Side-chain changes in a minibinder against a Leptospira leucine-rich repeat protein

Target sequence: MKIMNLQKIGTLIFLCFLSQLKAEEKGHYQNLTKALKNPTDVQTLDLSNNKLITLPKEIGQLKELEWLSLSKNQLKTLPKEIETLKKLEELFLDDIPVLKSQEKKIQKLLPKAQIDFIEIKK

Starting binder sequence: NDEEVRGLSPELQELSRRLRRYVLHIILRVRNQGDAGAIIEAIRHVLAMLEKYGATDAEVDIVLRAVRDAV

Predicted starting complex, target first:
């Protein structure tokens, strides 16, 4: 195990449990269909680990979106409409090797976004 | 009032903000979907990011406390 310190692990776990009671759900979505019904309300969208092969072009309708996770999916490309997300600050593409090989191309589509391509080994 | 975070490099200050938002989503996955596996995923992601940015043990403590306090 390469985790630095058991105290740090315990702190993180404790942190997660404590915060369960305080997390607000307004503006935070985990389902694209629901998000598209209220596009101006969507600030964050978590689609991680959903076996997605494609991301629909309708993603571009989420003009207020600041945070998007597509990690652990099977995407081969991103639709060009993702570039219309002008408020996007963070994009997670962890564990998608095909998209990691396209890192420079994807960053050009979203020049202001912080894009993560972290490989999480299990 | 995160005085300790203000003493970090600008890169680690920004990482702290990003990890707060990331952990919020882990909390929602645990709460809404019962996905206890998301906790282990979060631990690995947070530590991988802190290692990528070269955080020292003391800086890891500062960031973890800041994330805890912010969510």
């Amino acid at each position: 195990m390469k985790i630095m310190n058991l105290q740090k692990i315990g702190t993180l776990i404790f942190l997660c449990f404590l915060s369960q009671l305080k997390a607000e759900e307004k503006g935070h979505y985990q389902n694209l269909t629901k998000a598209l019904k209220n596009p101006t309300d969507v600030q964050t969208l978590d689609l991680s680990n959903n076996k997605l092969i494609t991301l629909p072009k309708e993603i571009g309708q989420l003009k207020e979106l600041e945070w998007l996770s597509l990690s652990k999916n099977q995407l081969k490309t991103l639709p060009k409409e993702i570039e219309t997300l002008k408020k996007l600050e963070e994009l997670f593409l962890d564990d998608i090797p095909v998209l990691k090989s396209q890192e420079k191309k994807i960053q050009k589509l979203l020049p202001k976004a912080q894009i993560d391509f972290i490989e999480i080994k299990k | 009032n995160d005085e300790e975070v203000r003493g970090l490099s600008p890169e680690l200050q920004e990482l702290s903000r990003r990890l707060r938002r990331y952990v919020l989503h882990i909390i929602l996955r645990v709460r809404n979907q019962g996905d206890a596996g998301a906790i282990i995923e979060a631990i690995r992601h947070v530590l991988a990011m802190l290692e990528k940015y070269g955080a020292t043990d003391a800086e890891v403590d500062i960031v973890l406390r800041a994330v805890r306090d912010a969510v």

The site on this leucine-rich repeat protein comprised a largely hydrophobic helix (Lys8 to Lys22), adjoining loops, and strands bearing Trp67 and Phe92 among acidic residues. The 71-residue binder met the target helix with its helices 2, 3 and 4, and the strands with helices 2 and 3. All structures and binding outcomes described here were computed, not measured. Each candidate introduced changes into the working design, the best binder up to that point.

(1) Ile43Phe + Ala48Ile altered helix 3, where Ile43 lay against target Ile9, Leu12 and Ile13, and Ala48 grazed target Ile118. For binding, the pair was predicted to be neutral and was not retained. The binder shifted, with Ile48 resting on Ile118 but Phe43 only brushing Ile9, so a gain may have offset a loss.

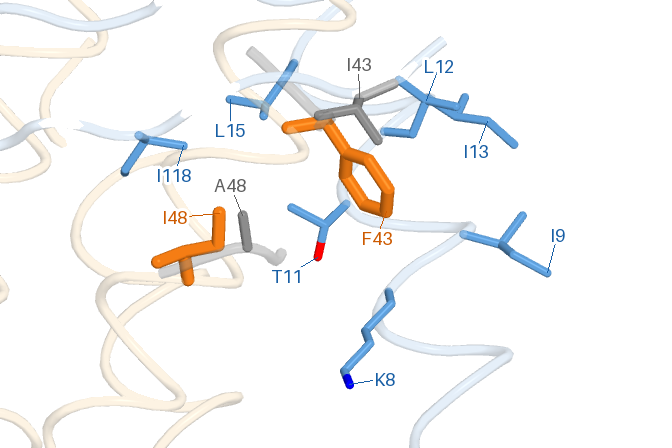
Ile43Phe + Ala48Ile with target Ile9, Leu12, Ile13 and Ile118, showing old side chains in gray, new ones in orange and target residues in blue. Dashes in these pictures mark polar contacts in a single prediction; the description keeps to bonds found in a majority of the models.

(2) His25Tyr + Val30Gln altered helix 2. His25 had hydrogen-bonded to target Thr44 and touched Trp67, while Val30 skimmed target Gln20. Predicted binding was weaker than for the working design. The candidate could not be placed reliably; the larger tyrosine may have crowded the strands, but neither change was isolated.

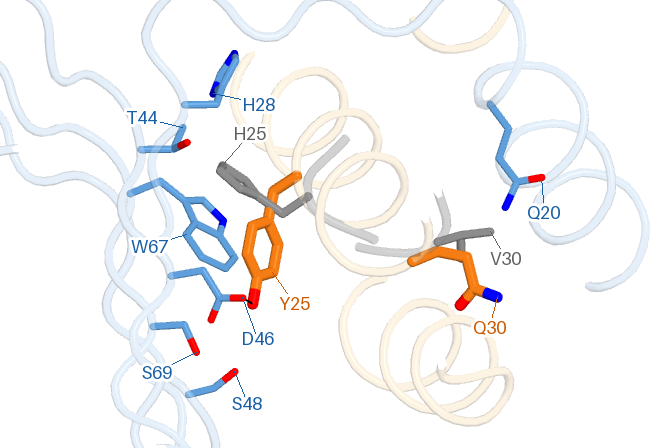
His25Tyr + Val30Gln with target Gln20, Thr44 and Trp67.

(3) Arg31Phe + His45Asn replaced an arginine that bonded to target Glu25 and the backbone of Gln20 and Ala23, and a histidine that engaged target Phe92 and Asp94. Modelled binding moved downward. No dependable complex emerged, although phenylalanine's inability to form the arginine's polar bonds offered one explanation.

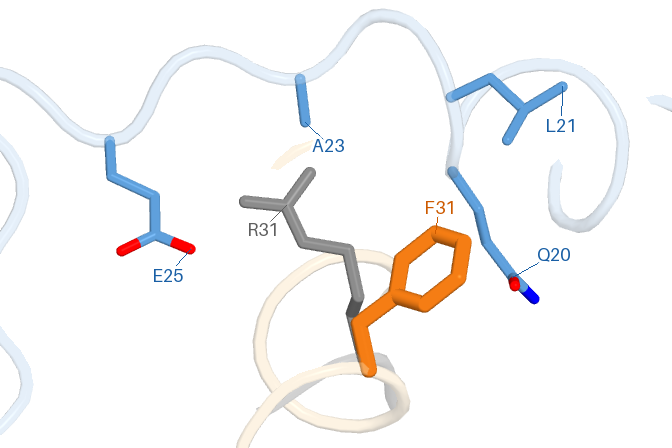
Arg31Phe overlaid on the earlier design's pose, with target Gln20, Ala23 and Glu25.

(4) Arg29Met + Leu64Lys changed a residue in marginal contact with target Gln30, Asp46 and Ser48, and a helix 4 leucine lying against target Lys8 and Leu12. The pair was computed to be detrimental to binding. Its placement was uncertain, but Lys64 would plausibly have been disfavored between a like charge and a hydrophobic side chain.

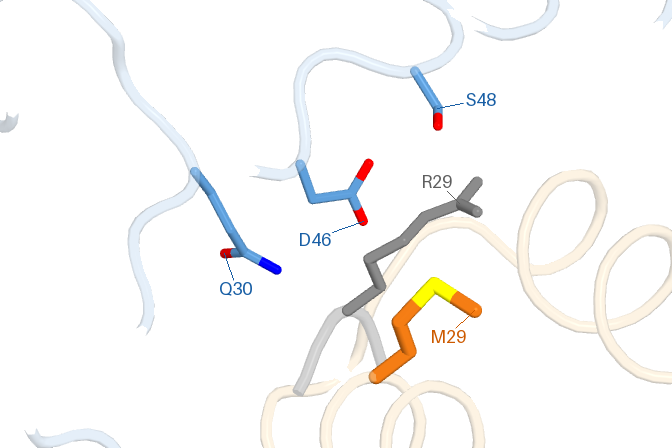
Arg29Met overlaid on the earlier design's pose, with target Gln30, Asp46 and Ser48.

(5) Arg18Val + Val60Glu replaced an arginine salt-bridged to target Glu90 and Asp116, and a valine touching target Met4 and Lys8. Expected affinity fell below that of the working design. The binding arrangement was unresolved; either the missing positive charge or the new acid at a nonpolar contact could have contributed.

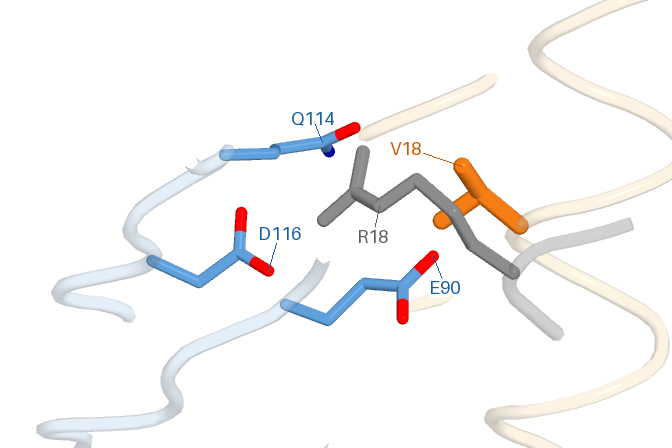
Arg18Val with target Glu90, Gln114 and Asp116.

(6) Arg18Gly + Leu28Lys removed the same arginine and a leucine resting on target Glu25 and His28. The predicted direction for binding was downward. No trustworthy contacts were obtained. Glycine cannot form salt bridges and may also have loosened helix 2, though its effect was inseparable from the lysine's.

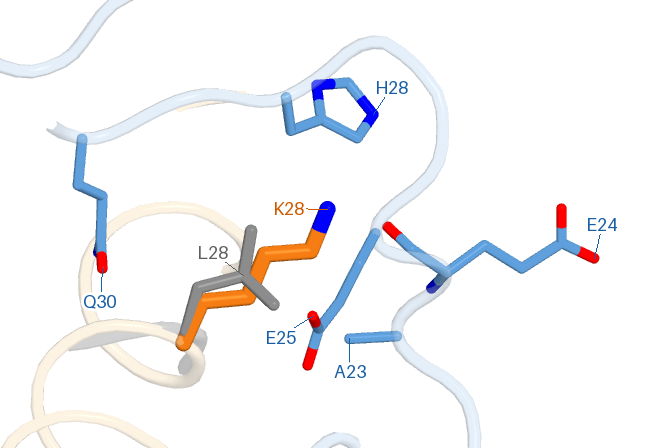
Leu28Lys overlaid on the earlier design's pose, with target Glu25 and His28.

(7) Asp57Glu lengthened a helix 4 acid that scarcely reached target Met4 and Lys8. The change was predicted to be neutral for binding and was not kept. Glu57 touched Met4 and formed a salt bridge with Lys8, while binder Met49 lost target Ile118, possibly cancelling the benefit.

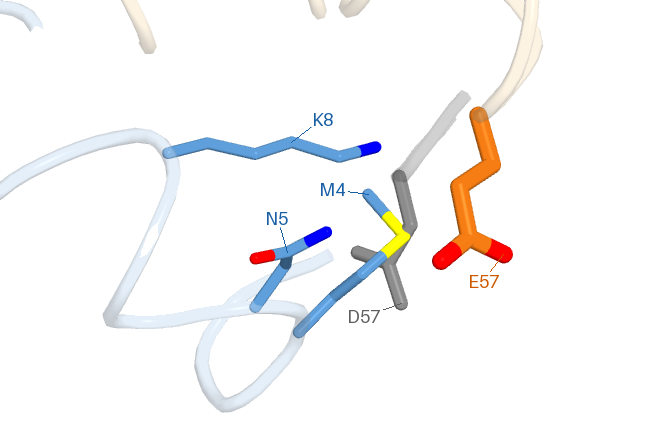
Asp57Glu with target Met4, Asn5 and Lys8.

(8) Arg17Gln removed a helix 2 charge paired with target Glu89. Modelled binding was about level with the working design, which remained the starting sequence. Gln17 made no persistent contact, while binder Arg29 came to rest on target Asp46. The salt bridge therefore appeared dispensable.

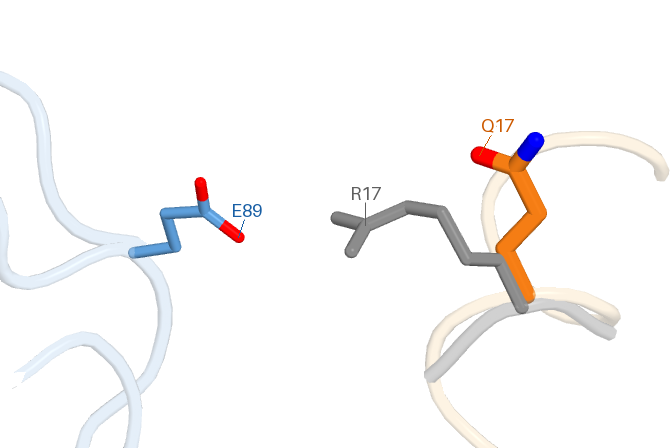
Arg17Gln with target Glu89.

(9) Tyr22Gln + Leu64Tyr replaced a ring lying on target Phe92 and the leucine beside target Lys8 and Leu12. Computed binding moved downward. The model settled on no clear orientation, leaving lost aromatic packing and excess bulk at position 64 as possible causes.

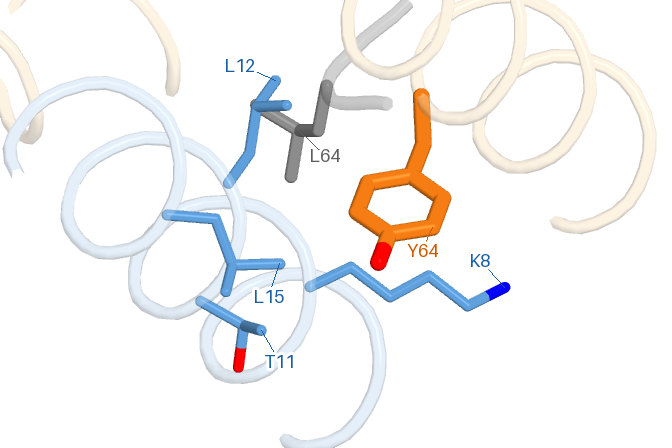
Leu64Tyr with target Lys8, Thr11, Leu12 and Leu15.

(10) Ile27Ala shortened a helix 2 side chain that abutted target Ser19 and Gln20. The change was predicted to be strongly beneficial to binding, and this candidate became the working design. The binder repositioned, setting Ala27 against target Cys16, Phe17 and Gln20. Binder Val23, Leu24 and His25 gained contacts with target Cys16, Gln20 and His28, respectively, although binder Ile43 and Val60 lost some packing. Isoleucine had probably been too bulky to let the two helices fit well.

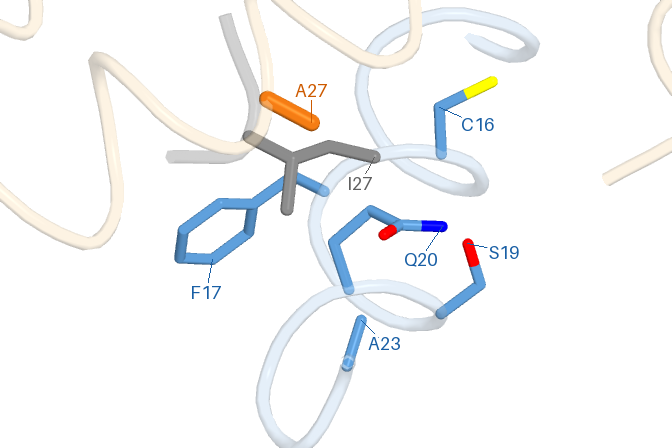
Ile27Ala with target Cys16, Phe17, Ser19 and Gln20.

(11) Arg44Leu replaced a helix 3 arginine lying against target Ile120. Predicted affinity was far lower than for the working design. Leu44 still touched Ile120, but binder Ala27, Gln33 and His45 lost contacts with target Cys16, Gln30 and Asp116, respectively, and binder Asn32 took up a hydrogen bond to Gln30. The local contacts did not explain so large a decline.

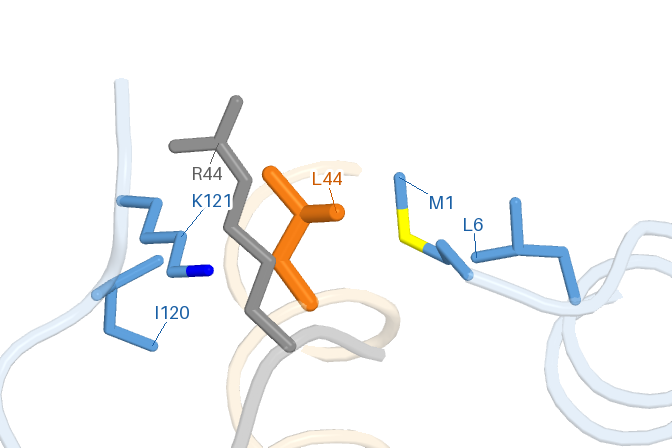
Arg44Leu with target Ile120 and Lys121.

(12) Leu64Met changed the leucine that now rested on target Lys8 and Ile9. Modelled binding moved in neither direction, and leucine was kept. Met64 touched target Ile9 and Leu12, while binder Asp57 exchanged its salt bridge with target Lys2 for contact with Met1. A flexible hydrophobic residue of similar size seemed an adequate substitute.

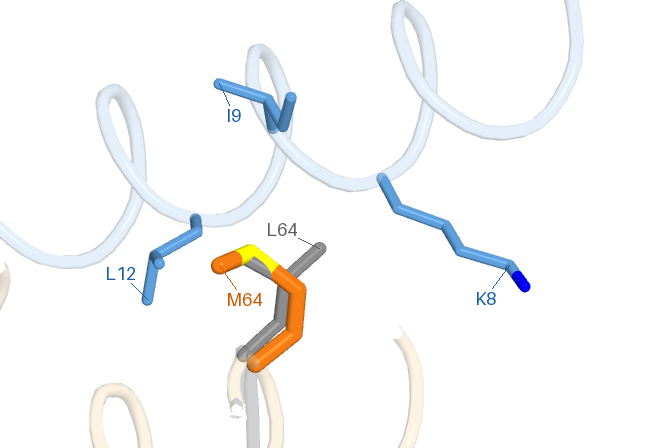
Leu64Met with target Lys8, Ile9 and Leu12.

(13) Leu28Asn + Gln33Asn altered two residues hydrogen-bonded to target Gln30; Leu28 did so through its backbone and also touched target His28. The pair was computed to be severely detrimental to binding. No reliable placement was found. Loss of the leucine's nonpolar surface or the shorter reach at position 33 may have been responsible.

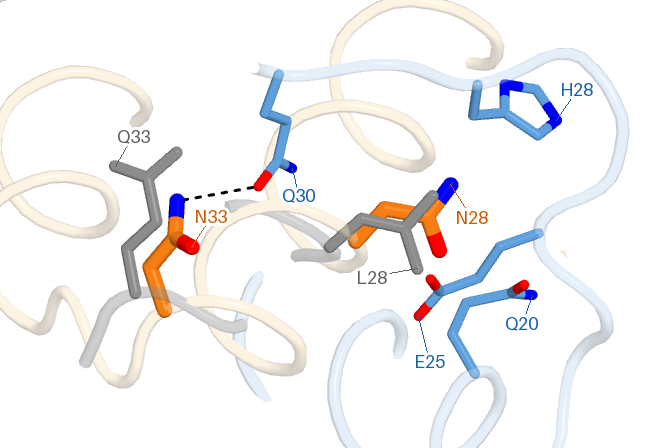
Leu28Asn + Gln33Asn with target His28 and Gln30.

(14) Ile26Arg + Val71Leu changed a helix 2 residue without a stable target contact and the terminal valine, which touched target Cys16. Predicted binding exceeded that of the working design, and both changes were carried forward. In a shifted pose, Arg26 formed a salt bridge with target Asp46 and a hydrogen bond with Ser48, and Leu71 met target Leu18. Binder Tyr22 gained target Trp67, while binder Val23 and Ala27 left Cys16. Charge pairing, hydrophobic packing or both could have supplied the gain.

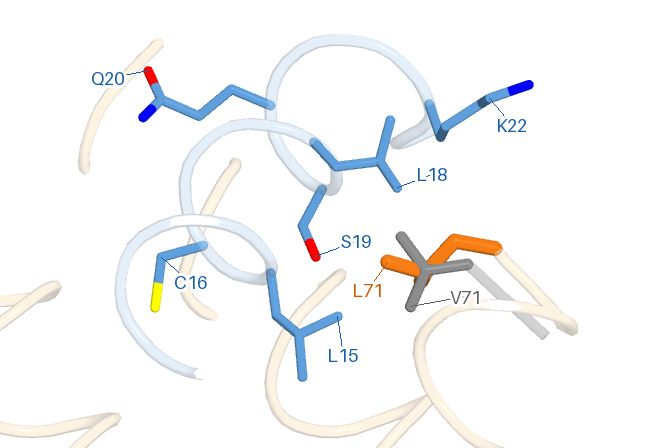
Val71Leu with target Leu15, Cys16 and Leu18.

(15) Arg29Lys replaced an arginine that by now formed a salt bridge with target Asp46 and hydrogen bonds with the backbone and side chain of Ser48. Computed binding showed no clear movement, and arginine was retained. Lys29 preserved the salt bridge and backbone bond, suggesting that either positive residue sufficed.

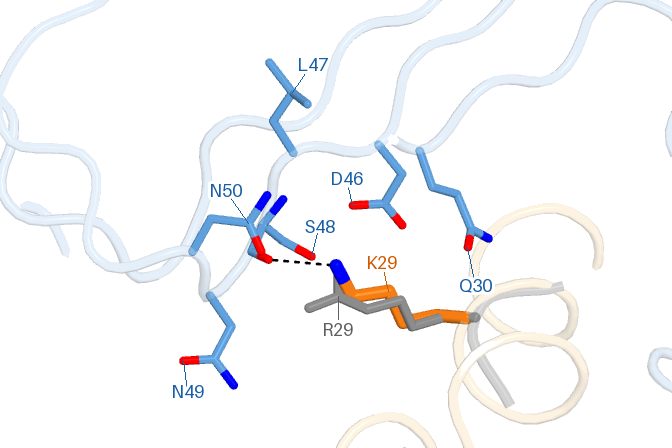
Arg29Lys with target Asp46 and Ser48.

(16) His25Val + Glu41Asp shortened a histidine touching target His28, Thr44 and Trp67, and a helix 3 acid paired with target Lys72. For binding, the pair was predicted to be beneficial, and it was adopted. Val25 kept Thr44 and Trp67, and Asp41 kept the salt bridge. Binder Asn32 gained a hydrogen bond to target Gln30, while binder Arg18 and Leu28 lost some contacts. A compact nonpolar residue may have suited Trp67 better, but the contacts gave no clear explanation, and neither change was tested alone.

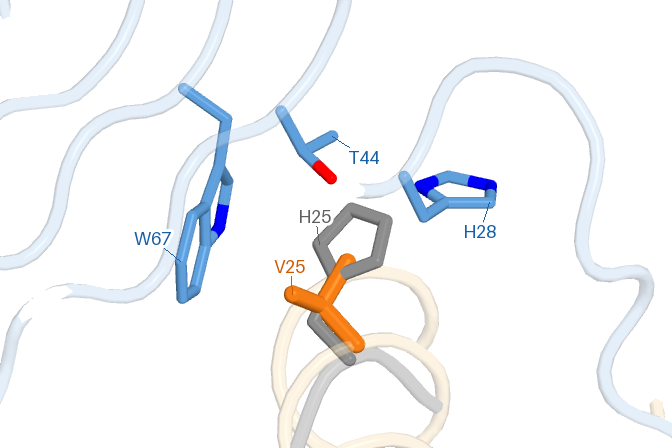
His25Val with target His28, Thr44 and Trp67.

The best design overall carried His25Val + Ile26Arg + Ile27Ala + Glu41Asp + Val71Leu and was predicted to bind far better than the starting design.

Final binder sequence: NDEEVRGLSPELQELSRRLRRYVLVRALRVRNQGDAGAIIDAIRHVLAMLEKYGATDAEVDIVLRAVRDAL

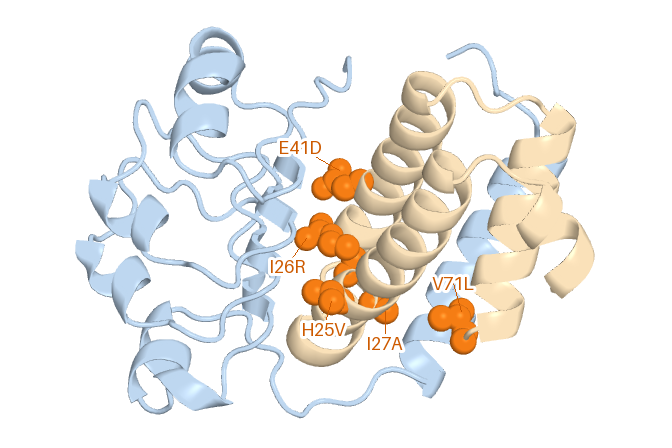
The final complex, with the target in pale blue, the binder in pale orange and side chains differing from the start as orange spheres.

The predictions favored a binder whose helix 2 fitted both the target's helix and its strands. The clearest preference was for a small side chain at binder position 27, facing target Ser19 and Gln20. Paired changes supported Arg26 with Leu71, and Val25 with Asp41. In the favored design, positive binder residues at 18, 21, 26, 29 and 31 faced target acids, Asp41 and Asp61 met target lysines, and Tyr22, Val25 and His45 covered target Trp67 and Phe92. Nonpolar binder residues at 43, 64, 67 and 71 lined the target helix. Methionine was tolerated at 64, lysine at 29 and glutamine at 17.

The predictions disfavored isoleucine at binder position 27 and leucine in place of Arg44. Less certainly, because the changes came in pairs, they argued against removing binder Arg18, Tyr22, Arg31 or His45, and against tyrosine at 25, polar residues at 28, and lysine or tyrosine at 64.